# Substitutions in a minibinder against UPF0145 protein KALB_2300

The starting design was a 66-residue minibinder that laid two helices across a strand surface and a neighbouring helix of its target, the UPF0145 protein KALB_2300. All structures, and all gains or losses in binding, were computed rather than measured.

Target sequence: MDSQQEILIATSNEIAGHEVVRTLGEVFGLTVRSRNAVSQMGAGIKSIFGGELKGMTKALVDSRHEVIERMCDEARAKGANAVIAMRFDTSEMGETWTEVCAYGTAVLIAPKQG

Starting design: SEDDEPLGPLSPEERQRRLDKSIARFHKAVRRFRALGPKATEKDIEELQEAEEKKFKREAEILAAQ

The predicted pose of the binder on its target:
Amino acid sequence: MDSQQEILIATSNEIAGHEVVRTLGEVFGLTVRSRNAVSQMGAGIKSIFGGELKGMTKALVDSRHEVIERMCDEARAKGANAVIAMRFDTSEMGETWTEVCAYGTAVLIAPKQG
Amino acid sequence: SEDDEPLGPLSPEERQRRLDKSIARFHKAVRRFRALGPKATEKDIEELQEAEEKKFKREAEILAAQ
Repeated sequence: MDSQQEILIATSNEIAGHEVVRTLGEVFGLTVRSRNAVSQMGAGIKSIFGGELKGMTKALVDSRHEVIERMCDEARAKGANAVIAMRFDTSEMGETWTEVCAYGTAVLIAPKQG
Repeated sequence: SEDDEPLGPLSPEERQRRLDKSIARFHKAVRRFRALGPKATEKDIEELQEAEEKKFKREAEILAAQ
């Protein structure tokens, strides 16, 4: 039950009620999956109904969680407590999913004080 | 050779510099891979996976060096 720095993630350039104290640079989370692993989840005999679509959806959701964790690990390594301007992106190899990524700007934020 | 030597103790500033360089190096590999788009081959995938593995190994060494 180890605790670690929580990273606040926003797709905007600002986080309401906070100010950016330091900009720490770009961070990136990526996962690369083999064609065979994706095929086994979505294109096998067992998924010839709607199961193939469900397998692809699950694989994409799992990949998003994985890349967010990896992006946050980079942010923690830089000393950040937040990532702003976060985006997801995907890159295809041929006709299949081979790469999913999350990226953004690692920052150190503090609450605004009156 | 020298590249296989364990890191000695690092100052917090030198550790951060090495982490930043490792991250930047991996980002360059990602950008090259993504520029291939639909033309990426399995060899390109293997190269990206290798770059990611090298990143994790470098960063583990840096974080273990105090």

On the target's strands, binder F26 and L48 rested on target L30, binder H27 and V30 on target F28, and binder I45 on target M93. Binder R31 and R34 formed salt bridges with target E26 and D89. Along the target's helix, binder Q16, I23, H27, E52 and K55 made a more polar set of contacts with target R70, E74, A77 and K78.

Each design was built on the best one so far, called the template, and compared with it. The starting design was the first template.

## I45V+E52M

In the binder's second helix, I45 touched target M93 and E52 paired with target R70. Replacing both left predicted binding about level, and the template was kept. The binder shifted, bringing V45 against target V32 and W97, and M52 against target F28 and L30. The new nonpolar packing may have offset the loss of the salt bridge and of hydrogen bonds to target E74 and A77.

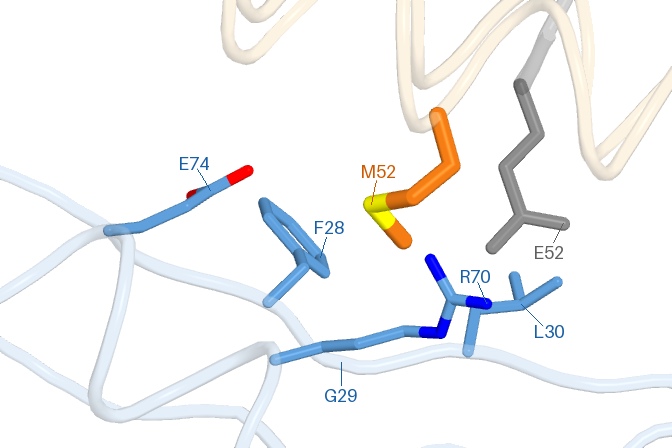
E52M near target F28, L30 and R70, with the old side chain gray, the new one orange and target residues blue. In every panel, a dashed line is a polar contact in that particular model; a bond that most other predictions lack is treated as absent in the text.

## H27L

Binder H27, in the first helix, lay against target F28 and hydrogen-bonded to target E74. The leucine design underperformed in silico and was dropped. It could not be placed reliably on the target, but leucine's side chain cannot form a hydrogen bond, which suggests that the polar contact mattered.

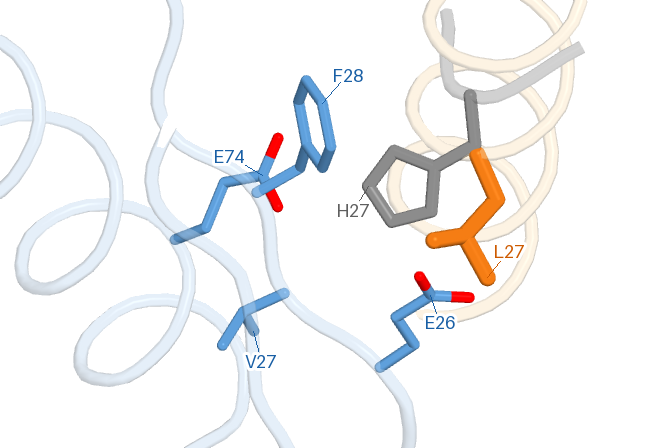
H27L laid onto the template's pose, beside target F28 and E74.

## R34M+I45H

This design altered both binder helices, at R34, the partner of target D89, and at I45, which touched target M93. Computed binding went down, and no dependable pose emerged. Removing a charge pair or putting a polar ring into a nonpolar contact could each have been responsible.

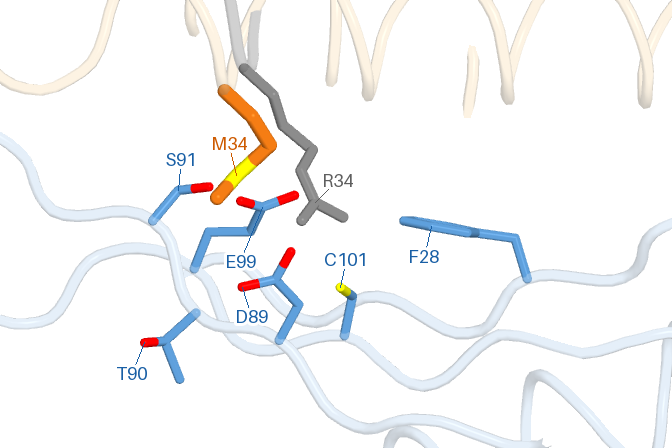
R34M superimposed on the template's pose, near target D89 and E99.

## A40I

Binder A40 sat in the loop between the helices and only grazed target M93. With isoleucine there, the design came out behind in the prediction. Its placement was uncertain, though a bulky, branched side chain may have fitted the turn poorly.

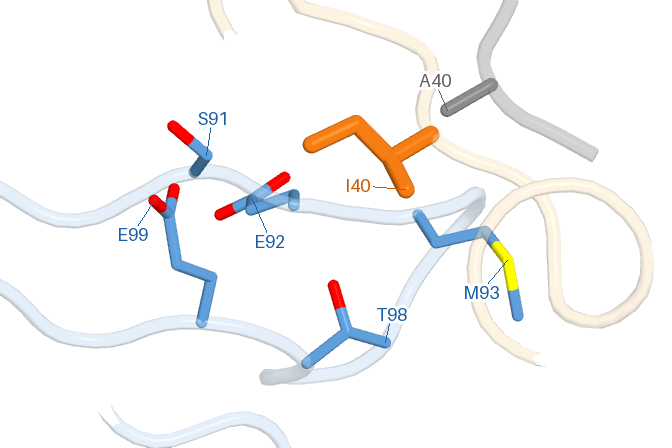
A40I laid onto the template's pose, near target S91, M93 and E99.

## L19M+E52M

Binder L19, in the first helix, made marginal contact with target A77, while binder E52 bridged to target R70. Methionine at both positions made little difference in silico, so the starting design remained the template. The modelled pose was too doubtful to explain the result.

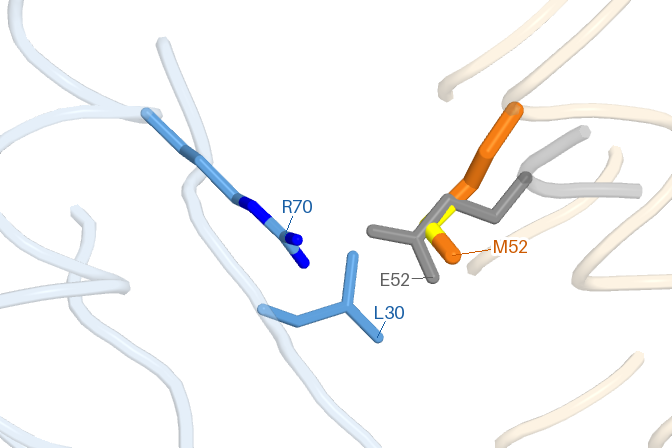
E52M with target L30 and R70.

## I45V+A51L+F56D+I62Y

All four substitutions fell in the binder's second helix, where I45 touched target M93 and A51, F56 and I62 had no consistent target contact. The design outperformed the template in silico by a wide margin and replaced it, carrying all four forward.

Binder D56 now formed a salt bridge with target R70, and binder Y62 reached target A77. Binder V45 settled against target V32 and W97, while L51 still had no regular partner. The first helix gained packing on target L30, V32 and M93, although its Q16 lost a hydrogen bond to target A77. Recruiting two idle positions to the target's helix is a plausible explanation, but no single substitution could be credited.

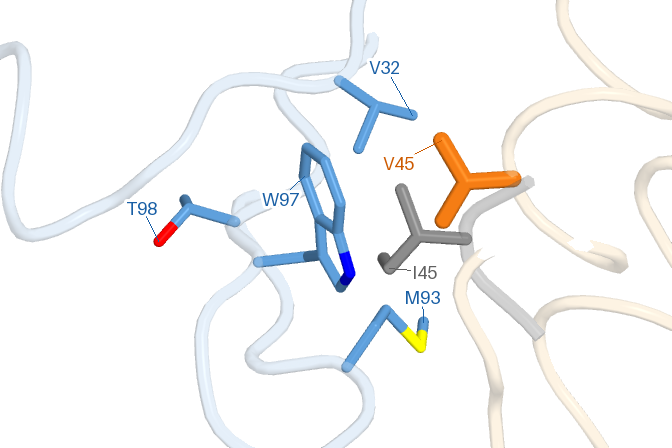
I45V among target V32, M93 and W97.

## R31K+E42R

In the new template, first-helix R31 paired with target E26 and second-helix E42 leaned on target W97. Substituting them lowered computed binding, and neither change was kept. K31 and R42 preserved those same contacts, so the cause was not evident locally. Farther away, binder E59 gained contact with target D73, but binder I23 left target K78 and binder E52 lost a hydrogen bond to the backbone of target L30, perhaps signs of a poorer overall fit.

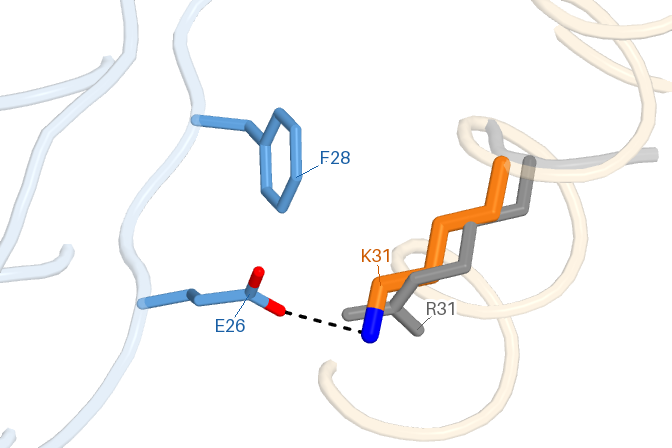
R31K beside target E26 and F28.

## Q16T+H27Y+R31E+K55Q

In the binder's first helix, Q16 brushed target A77, H27 engaged target F28 and E74, and R31 paired with target E26. In the second, K55 bridged to target E74. The design came out far behind in the prediction and had no trustworthy pose. Likely contributors were an acid placed opposite target E26 and the disturbance of both polar partners of target E74.

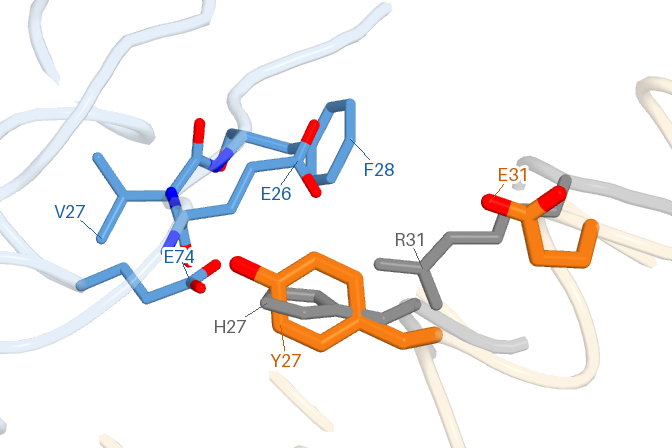
H27Y+R31E overlaid on the template's pose, with target E26, F28 and E74.

## E52M+A65L

Binder E52 lay against target L30 and R70, with a hydrogen bond to the former's backbone and a salt bridge to the latter. Binder A65, at the end of the second helix, had no lasting target contact. Computed binding went up, and this design became the template.

M52 kept the packing on target L30 and R70, whereas L65 found no stable partner. Binder E59 gained contacts with target D73 and the backbone of target E74, and binder L48 left target L30. E52M had brought no advantage in two earlier pairings. Possibly the glutamate was easier to spare once binder D56 also paired with target R70, although A65L may have contributed too.

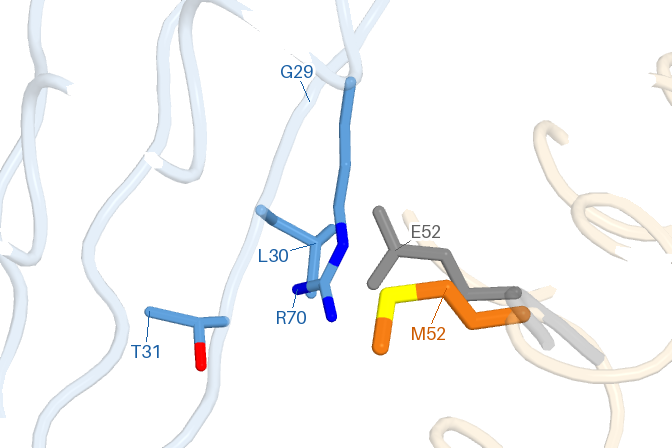
E52M next to target L30, T31 and R70.

## L19A+F33M+R34E+E59W

Along the binder's first helix, L19 touched target A77, F33 covered target V32 and M93, and R34 bridged to target D89 and E99. Second-helix E59 lay against target D73, E74 and A77. This design underperformed badly in silico and was discarded. No clear pose was found, but reversing the charge at binder position 34 probably caused repulsion from the two target acids, and the other substitutions may have cost packing.

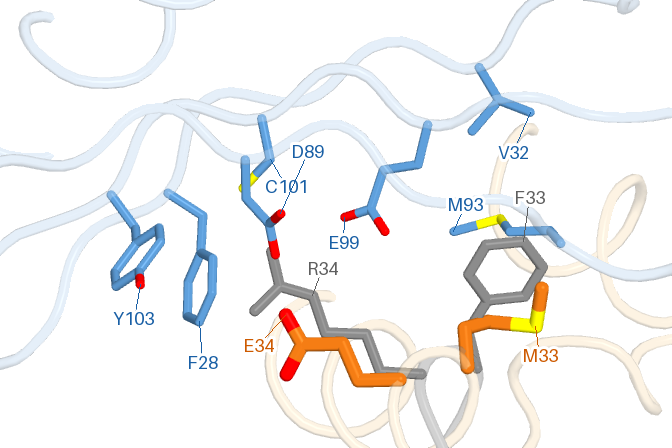
F33M+R34E with target V32, D89, M93 and E99.

## F26P+K55I

Binder F26 rested on target L30 from the middle of the first helix, and binder K55 paired with target E74. Computed binding fell sharply, and the binder's position was left unresolved. Proline tends to break helices and isoleucine cannot form a salt bridge, so either could have done the damage.

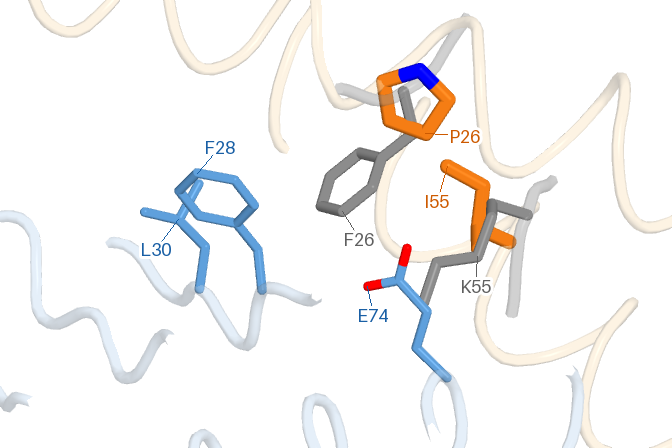
F26P+K55I near target F28, L30 and E74.

## L19M

Binder L19, in contact with target A77, was this time changed alone. The design came out ahead in the prediction and became the template. M19 still touched target A77, binder Q16 regained its hydrogen bond to that residue's backbone, and binder L63 reached target D73. Meanwhile, binder R34 lost its bridge to target D89, and binder E59 its packing on target E74.

The longer, more flexible methionine may have let the binder settle better on the target's helix. Since L19M+E52M had been neutral in the starting design, the benefit seemed to depend on the surrounding substitutions.

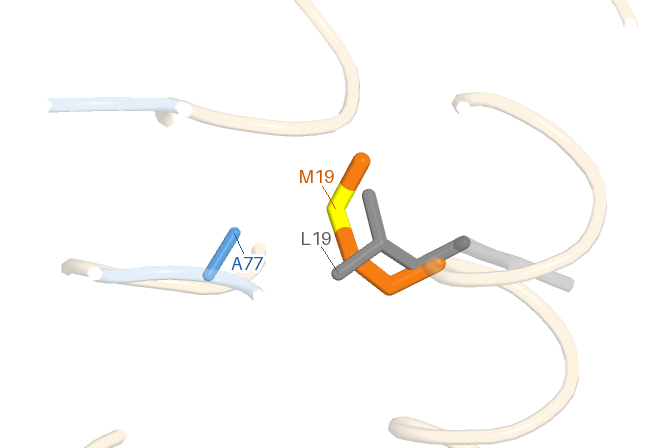
L19M beside target A77.

## I23N+F33W+A40T+K55L

Binder I23 lay against target E74 and K78, and binder F33 against target V32 and M93. Loop residue A40 also touched target M93, and binder K55 bridged to target E74. In silico, the design fell far short of the template. Without a reliable pose the cause remained open, but lost nonpolar packing, crowding by tryptophan and a missing salt bridge were all candidates.

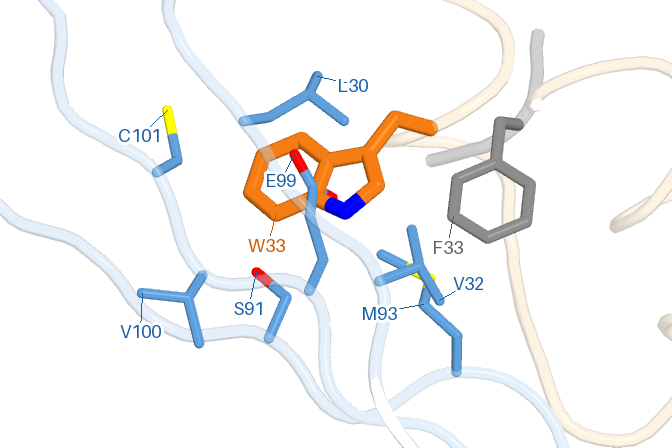
F33W laid onto the template's pose, among target L30, V32 and M93.

## V45I

This substitution restored the original residue at binder position 45, where valine touched target V32 and W97. Computed binding held roughly steady, and the template kept valine. I45 contacted target M93 and W97, while binder F33 lost target V32. The site appeared to accept either branched side chain, hinting that the earlier large gain owed more to the substitutions accompanying I45V.

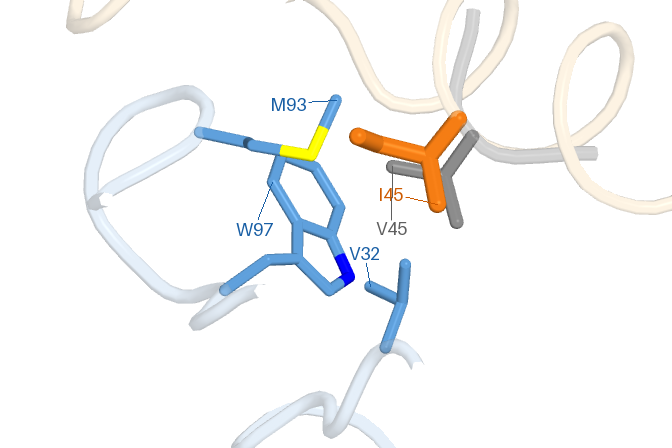
V45I with target V32, M93 and W97.

## E59L

Binder E59 touched target D73 and hydrogen-bonded to the backbone of target E74, with its negative charge close to both acids. The leucine design underperformed in the prediction and was not adopted. L59 lay against both acids without the hydrogen bond. Contacts with target F28 and D89 were gained elsewhere, but binder M19, I23 and F33 lost their packing on target A77, K78 and V32, respectively. These losses apparently outweighed any relief from charge repulsion.

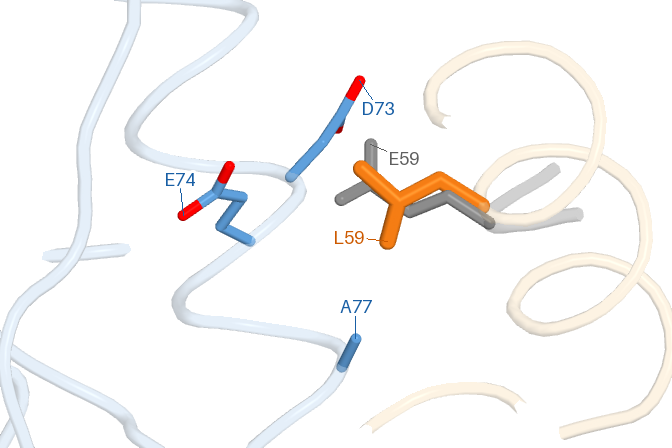
E59L beside target D73, E74 and A77.

## G37Y+Q49L

Binder G37, in the loop, shared a backbone hydrogen bond with target G94, and second-helix Q49 scarcely reached target V32. Computed binding dropped steeply, with no credible pose. Glycine allows backbone angles that other residues resist, so tyrosine may have distorted the loop, though Q49L could not be ruled out.

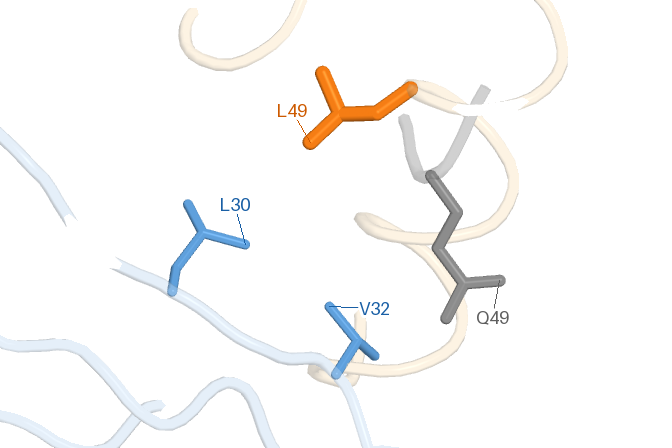
Q49L superimposed on the template's pose, near target L30 and V32.

## The final design: L19M+I45V+A51L+E52M+F56D+I62Y+A65L

The best design overall was the template produced by the single L19M substitution. It far outperformed the starting design in silico, and its interface was predicted with confidence.

Final sequence: SEDDEPLGPLSPEERQRRMDKSIARFHKAVRRFRALGPKATEKDVEELQELMEKKDKREAEYLALQ

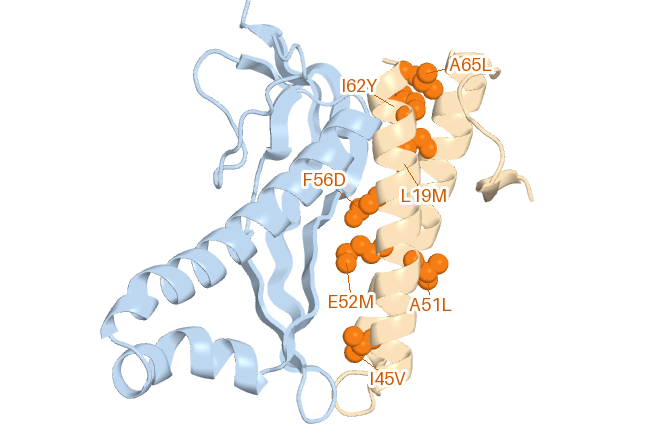
The final complex, with the target pale blue, the binder pale orange and side chains that differ from the start as orange spheres.

## What this target wants from a binder

On the target's strands, the predictions favored nonpolar cover: binder F26 and V30 over target L30, binder F33 over target V32 and M93, and valine or isoleucine at binder position 45 against target W97. Around this patch they favored arginine at binder positions 31 and 34, near the target's acids, and the small G37 and A40 in the binder's loop.

Along the target's helix, they favored mixed chemistry. Target E74 took a hydrogen bond from binder H27, a positive charge from binder K55 and packing from binder I23. Target R70 was met by the acidic binder D56, with the nonpolar M52 alongside, and target A77 by the large binder side chains M19 and Y62. Glutamate was preferred to leucine at binder position 59 despite its acidic neighbours.

The clearest changes to avoid were H27L, A40I and E59L, each of which lowered predicted binding alone. Charge reversal at binder position 31 or 34, loss of binder K55 or G37, and proline in the first helix all accompanied large predicted losses, although each was tested only together with other substitutions.